Engineer: The target is a mannose-6-phosphate isomerase type II C-terminal domain-containing protein from a marine sediment metagenome, possibly just one domain. The site spans strands and neighboring loops.

Target sequence: MSQEVTRPWGSYRVLETGENYQIKILTINPKSRLSDQRHKYRGETWTPVNGVLKVNLQEHVTPIAPGRSLSIERGAWHRLENQSNNPIQVIEIQYGTNFDENDVERRADDYGRVD

Starting minibinder: NLKGLPPSDLGLILLKEFGKDFSEDEQLVLYFIRFINVDILEEVGDPSEVEMTEKQYQHVLKFAKSQGVSKKMAKKLIKDFSKAFKKFMKEYLN

Folding the sequences together gives this model.
Amino acid sequence: MSQEVTRPWGSYRVLETGENYQIKILTINPKSRLSDQRHKYRGETWTPVNGVLKVNLQEHVTPIAPGRSLSIERGAWHRLENQSNNPIQVIEIQYGTNFDENDVERRADDYGRVD
Amino acid sequence: NLKGLPPSDLGLILLKEFGKDFSEDEQLVLYFIRFINVDILEEVGDPSEVEMTEKQYQHVLKFAKSQGVSKKMAKKLIKDFSKAFKKFMKEYLN
């Protein structure tokens, strides 16, 4: 089992890495959101396991819930938010050729990680 | 005590009570309506001024269709939940 990686909004763990994919489980703290970000080399699909999450995708808001998924194209601005009082877990499937954690551009972040 | 809670918390409390007798798909449409109404409220500050744009309204209808919720039901959810939302926020916000 890979190690849990802590972030200001919660944590994640890499479940599997293949040649053209990586699978993570994210745990998003109550009342927390990820940065508004995009990735140069990968796209993503999100499926929550235990709650409804708010997604800003480019310029639109949409919910995602267990039993549904949302695909995020390479280069698209996206932000994932947990507005509930419970931690919510999300399965994230990444597709592409490069899954480096430094492949991230942020335009908004509650924790000051924007350059 | 509901007074002092932020709009997102109040909105979720209202959604769970208002939505309890609706289907899972209809409740998901209510989540979308809630997210839009809370976002507008946080921008305008005054619950009486919370109004979806035509673009937002059409996005909710398109989303509802994708979830198997009829256009007629989606319009009812927007109307009825938004009315309840304004009343609830006038009572408990700040």

Analyst: Structures and binding outcomes here are computed, not measured. Binder helix 2 lies across target Val52, Lys54, Val61 and Pro63, with helices 1 and 3 adding contacts. Replaced residues are always the binder's, and their contact partners the target's. Each variant is built on, and compared with, the template: the best design so far.

Engineer: What about tyrosine in place of Asp39, which salt-bridges Lys54, and glutamate in place of His59, which touches His60?

Analyst: That is predicted to be very damaging, with no reliable pose. Losing the charge pair may contribute.

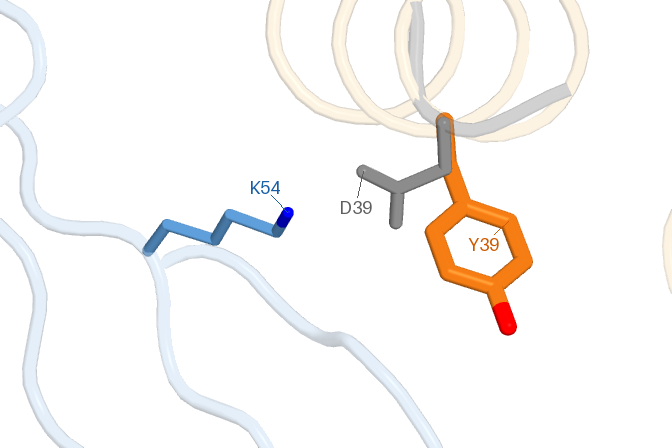
Tyrosine (orange) in place of Asp39 (gray) near target Lys54 (blue), overlaid on the earlier pose. Throughout, dashed lines are the polar contacts of just the one model drawn; the text follows the consensus of the predictions, so the two can differ.

Engineer: And glutamate in place of Tyr31, isoleucine in place of Phe35 and glycine in place of Asp39?

Analyst: Tyr31 touches Val52, Phe35 covers Leu53, Lys54, Pro63 and Gln83, and Asp39 pairs with Lys54. The variant comes out far behind in the prediction. Glu31 still meets Val52, but Ile35 reaches only Lys54 and Pro63, and the salt bridge disappears. Both losses probably matter.

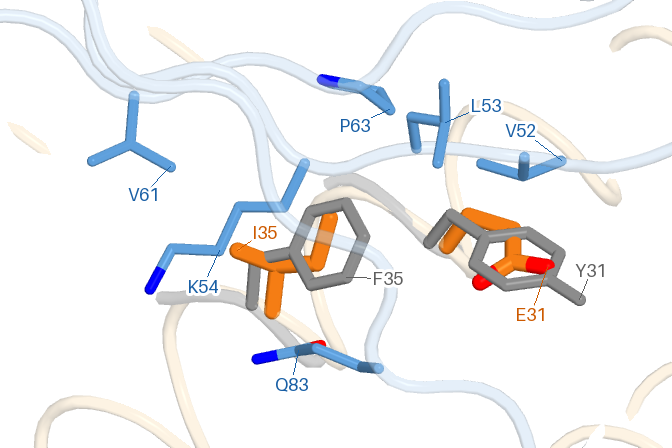
Isoleucine in place of Phe35 and glutamate in place of Tyr31, near target Val52, Lys54 and Pro63.

Engineer: Methionine in place of Arg34, which hydrogen-bonds to Gln83, and lysine in place of Glu49, a loop residue without steady contact?

Analyst: This is computed to be favorable and becomes the template. Neither new residue steadily touches the target, and binder Leu12 leaves Ser84, so the contacts don't explain the gain.

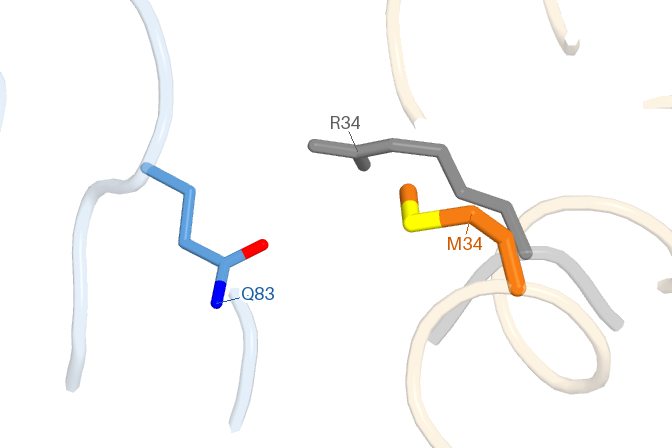
Methionine in place of Arg34, near target Gln83.

Engineer: Tyrosine in place of Asp9, which salt-bridges Lys31, and methionine in place of Leu12, now against Gln83?

Analyst: Binding is much less likely, by the model, and no dependable placement emerges. Neutral tyrosine cannot balance the lysine's charge, a plausible cause.

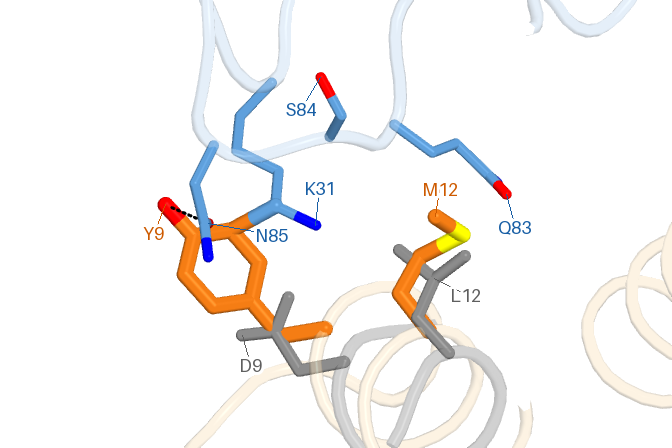
Tyrosine in place of Asp9 and methionine in place of Leu12, near target Lys31 and Gln83.

Engineer: How about asparagine in place of Leu12 and leucine in place of Phe32?

Analyst: Leu12 meets Gln83, and Phe32 lies over Val61, Thr62 and Pro63. The modelled interaction gets much stronger, giving a new template. Asn12 only grazes Gln83, while Leu32 keeps Val61 and Pro63. Binder Tyr31 gains Pro63, and binder His59 hydrogen-bonds to Val61's backbone. Less bulk may let these neighbors settle closer, though neither replacement is isolated.

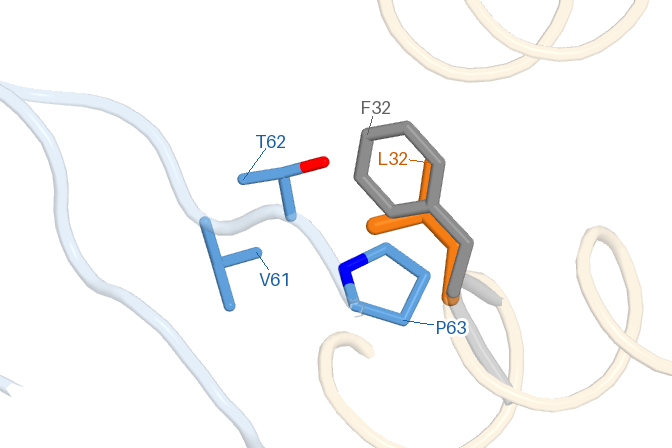
Leucine in place of Phe32, near target Val61, Thr62 and Pro63.

Engineer: Alanine in place of Leu32, which covers Val61 and Pro63, and arginine in place of Gln67, which hydrogen-bonds to Arg68?

Analyst: That is computed to be strongly unfavorable. The pose shifts, Ala32 keeps only Pro63, and binder Leu28 loses that proline. Arg67 sits against Arg68, so repulsion probably compounds the thinner packing.

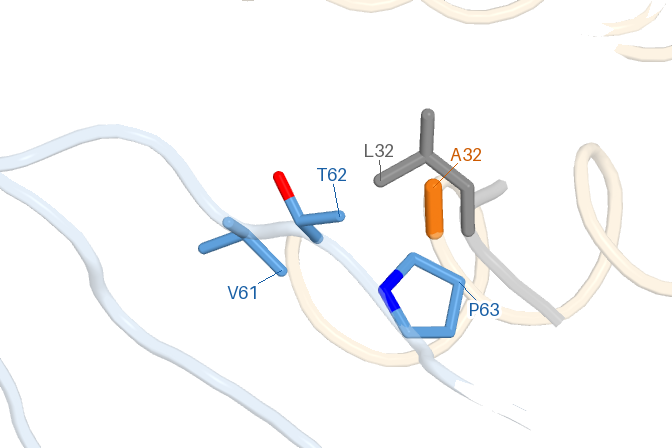
Alanine in place of Leu32, near target Val61 and Pro63.

Engineer: Lysine in place of Tyr31 and glutamate in place of Phe35?

Analyst: These rings cover Val52, Leu53, Val61 and Pro63, among others. The prediction puts this far behind, without a credible pose. Charged groups are costly to bury and likely suit this nonpolar patch poorly.

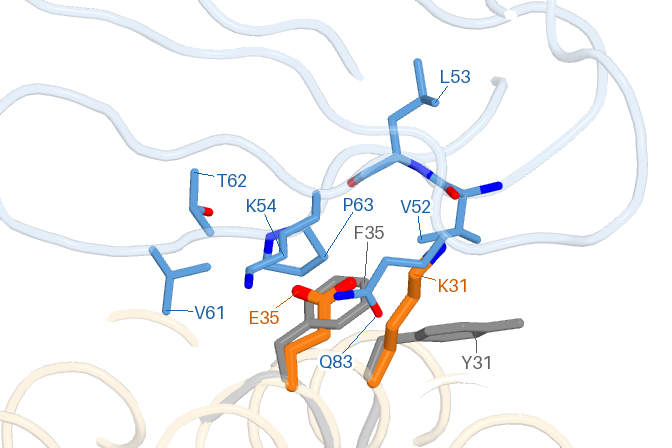
Lysine in place of Tyr31 and glutamate in place of Phe35, overlaid on the earlier pose near target Val52 and Pro63.

Engineer: Consider aspartate in place of Glu24, phenylalanine in place of Tyr31 and valine in place of His59.

Analyst: Glu24 brushes Arg68, Tyr31 meets Val52 and Pro63, and His59 engages His60 and Val61's backbone. The modelled interaction gets much weaker, and the placement is uncertain. Valine's side chain cannot hydrogen-bond, which may matter, but so might the missing tyrosine hydroxyl.

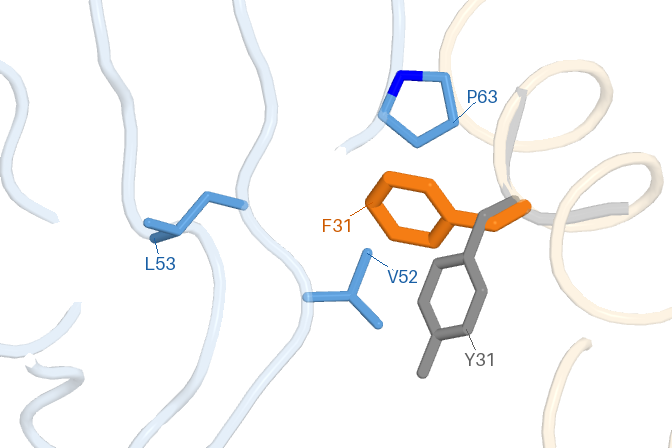
Phenylalanine in place of Tyr31, overlaid on the earlier pose near target Val52 and Pro63.

Engineer: Glutamate in place of Asp9, aspartate in place of Asn12 and lysine in place of Leu32?

Analyst: Asp9 pairs with Lys31, Asn12 skims Gln83, and Leu32 rests on Val61 and Pro63. This is computed to be unfavorable. Glu9 keeps the bridge and hydrogen-bonds to Asn85, while Asp12 has no steady partner. Lys32 touches Pro63 and bonds to Val61's backbone, as binder His59 switches its bond to His60. Partly burying lysine may outweigh the added bonds.

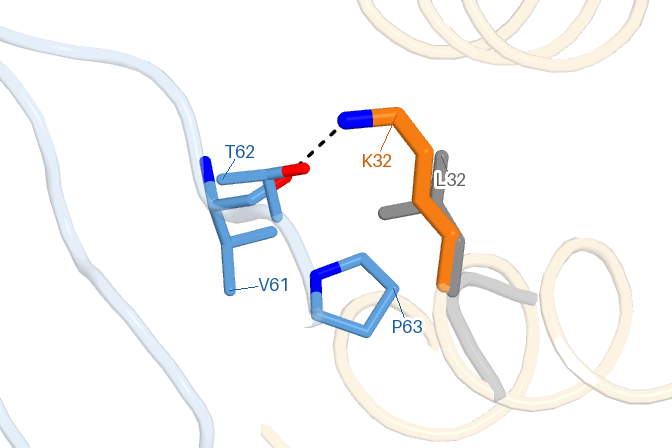
Lysine in place of Leu32, near target Val61 and Pro63.

Engineer: Lysine in place of Asn12, which hardly reaches Gln83, and serine in place of Lys62, which lacks steady contact?

Analyst: The pair is predicted to be tolerated, about level with the template, which stays. Lys12 just brushes Ser84 and Ser62 remains unengaged, suggesting both are peripheral.

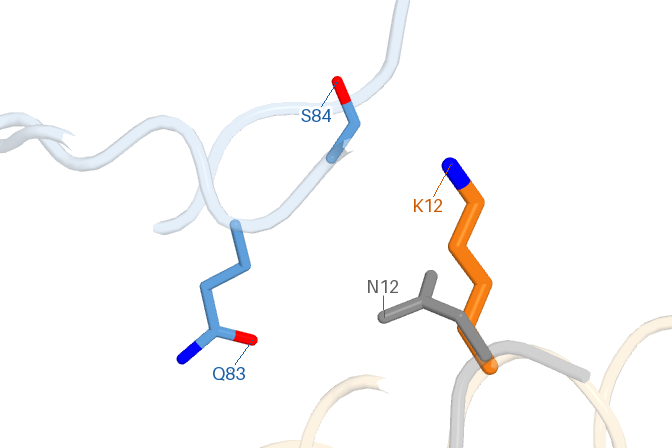
Lysine in place of Asn12, near target Gln83 and Ser84.

Engineer: What of phenylalanine in place of Asp9 and leucine in place of Phe35?

Analyst: Asp9 bridges to Lys31, and Phe35 spans Leu53, Lys54, Val61, Pro63 and Gln83. The variant is far less likely to bind, by the model. Phe9 touches Lys31 without pairing charges, Leu35 misses Leu53 and Gln83, and binder Ile36 loses Val61. Hydrophobicity alone seems insufficient.

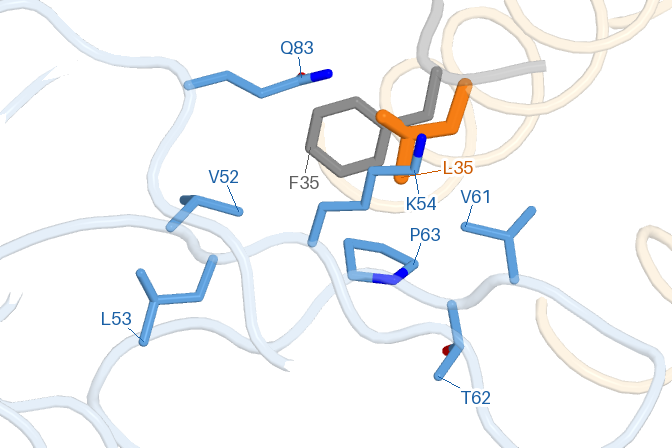
Leucine in place of Phe35, near target Leu53, Lys54, Pro63 and Gln83.

Engineer: Phenylalanine in place of Leu28, glutamine in place of Phe35 and tyrosine in place of Gln67?

Analyst: Leu28 touches Pro63 and Arg68, Phe35 covers the central patch, and Gln67 bonds to Arg68. This is predicted to be severely damaging, with no trustworthy pose. Crowding near Arg68 or losing the central ring could be responsible.

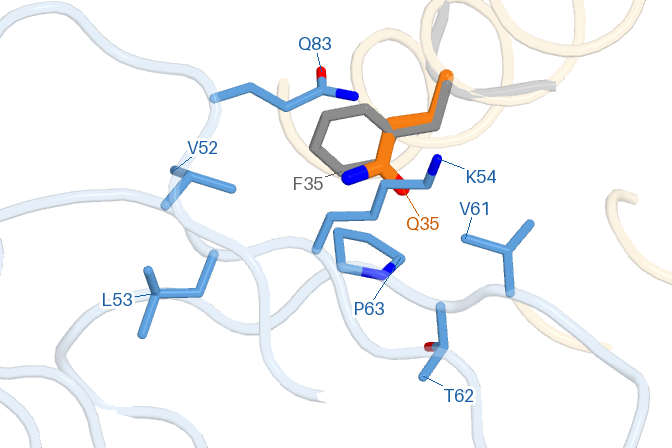
Glutamine in place of Phe35, overlaid on the earlier pose near target Leu53, Lys54 and Pro63.

Engineer: Glutamate in place of His59, glutamine in place of Val60 and serine in place of Ala84?

Analyst: Only His59 has steady contacts, with His60 and Val61's backbone. The modelled interaction gets weaker. Glu59 keeps His60 but loses the backbone bond, and binder Ile36 leaves Val61, although binder Ser8 bonds to Lys31. The lost bond may matter, or the other replacements may disturb the binder's fold.

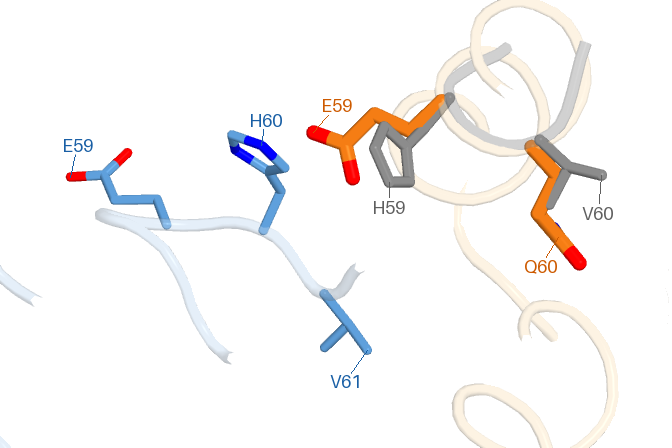
Glutamate in place of His59 and glutamine in place of Val60, near target His60 and Val61.

Engineer: Phenylalanine in place of both Asp9 and Tyr31, with isoleucine in place of Leu28?

Analyst: Asp9 pairs with Lys31, while Leu28 and Tyr31 share Pro63 and touch Arg68 and Val52, respectively. This comes out far behind in the prediction. Phe9 lies against Lys31, Ser84 and Asn85, Ile28 against Ala65 and Arg68, and Phe31 against Val52 alone. Losing the salt bridge and coverage of Pro63 probably hurts.

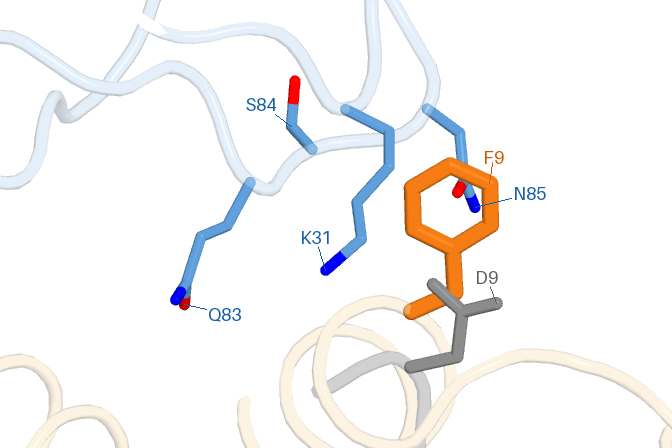
Phenylalanine in place of Asp9, near target Lys31, Ser84 and Asn85.

Engineer: Leucine in place of Asn12, asparagine in place of Leu32 and serine in place of Lys62?

Analyst: Asn12 grazes Gln83, Leu32 covers Val61 and Pro63, and Lys62 has no steady partner. This is predicted to be advantageous and becomes the template. Leu12 meets Ser84, Asn32 touches Pro63 and hydrogen-bonds to Val61's backbone, and Ser62 stays unengaged. Binder Leu28 gains Ala65, Phe35 gains Val52, and His59 bonds to Thr62. A neutral amide may satisfy the backbone without burying charge, though its contribution isn't isolated.

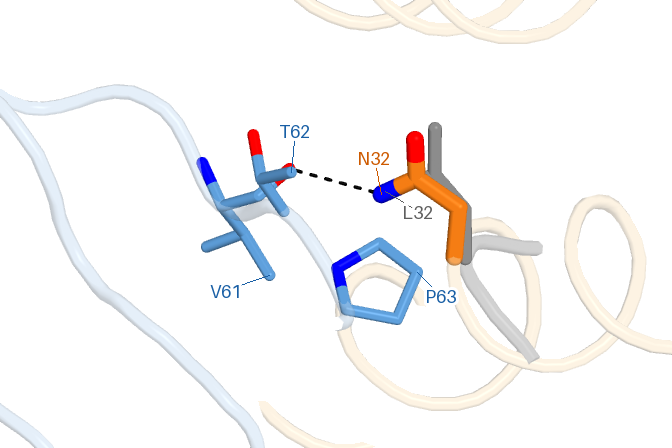
Asparagine in place of Leu32, near target Val61, Thr62 and Pro63.

Engineer: Tryptophan in place of Leu12, isoleucine in place of Phe35 and alanine in place of Gln67?

Analyst: Those residues engage Ser84, the central patch and Arg68, respectively. The variant is computed to be highly unfavorable, and its pose is unresolved. Losing the central ring and the hydrogen bond to Arg68 plausibly contributes.

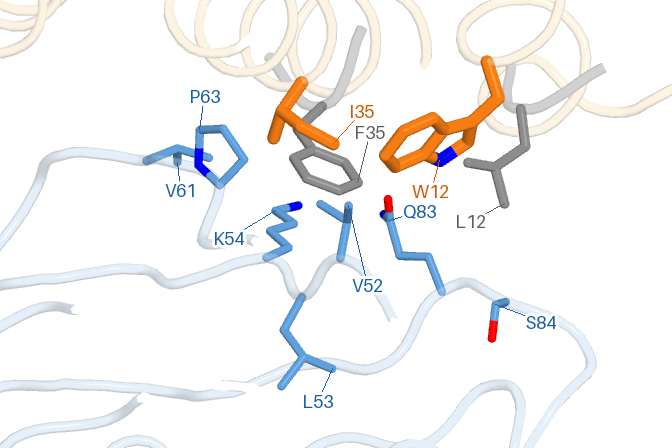
Isoleucine in place of Phe35 and tryptophan in place of Leu12, near target Lys54, Pro63 and Ser84.

Engineer: Which design leads overall?

Analyst: The one carrying Asn32, Met34, Lys49 and Ser62, with Leu12 restored. It comes out far ahead of the start in the prediction, with a confidently modelled interface.

Final sequence: NLKGLPPSDLGLILLKEFGKDFSEDEQLVLYNIMFINVDILEEVGDPSKVEMTEKQYQHVLSFAKSQGVSKKMAKKLIKDFSKAFKKFMKEYLN

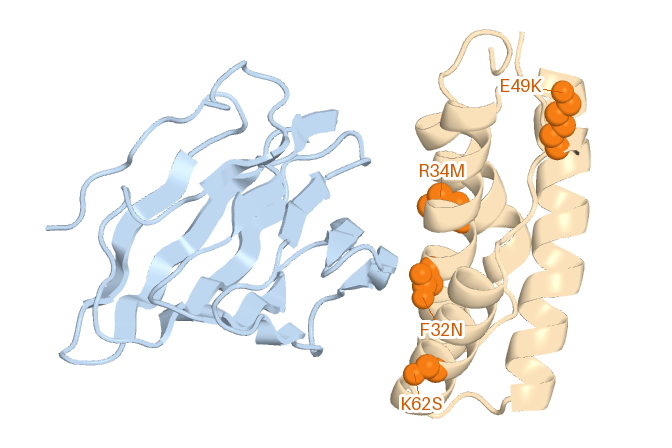
The final complex, with the target pale blue, the binder pale orange and side chains differing from the start as orange spheres.

Engineer: What does this target want from a binder?

Analyst: The predictions favor binder Leu28, Tyr31, Phe35 and Ile36 covering the nonpolar patch around target Val52, Val61 and Pro63. Around it, they favor binder Asp9, Asp25 and Asp39 facing target Lys31, Arg68 and Lys54, with hydrogen bonds from binder His59 and Gln67. Binder position 32 appears to suit a medium-sized, uncharged side chain, while position 12 is more permissive.

They disfavor replacing Phe35, removing the acids at 9 or 39, putting charge on the central patch, or facing Arg68 with another arginine. Every variant combines replacements, so these preferences remain inferences.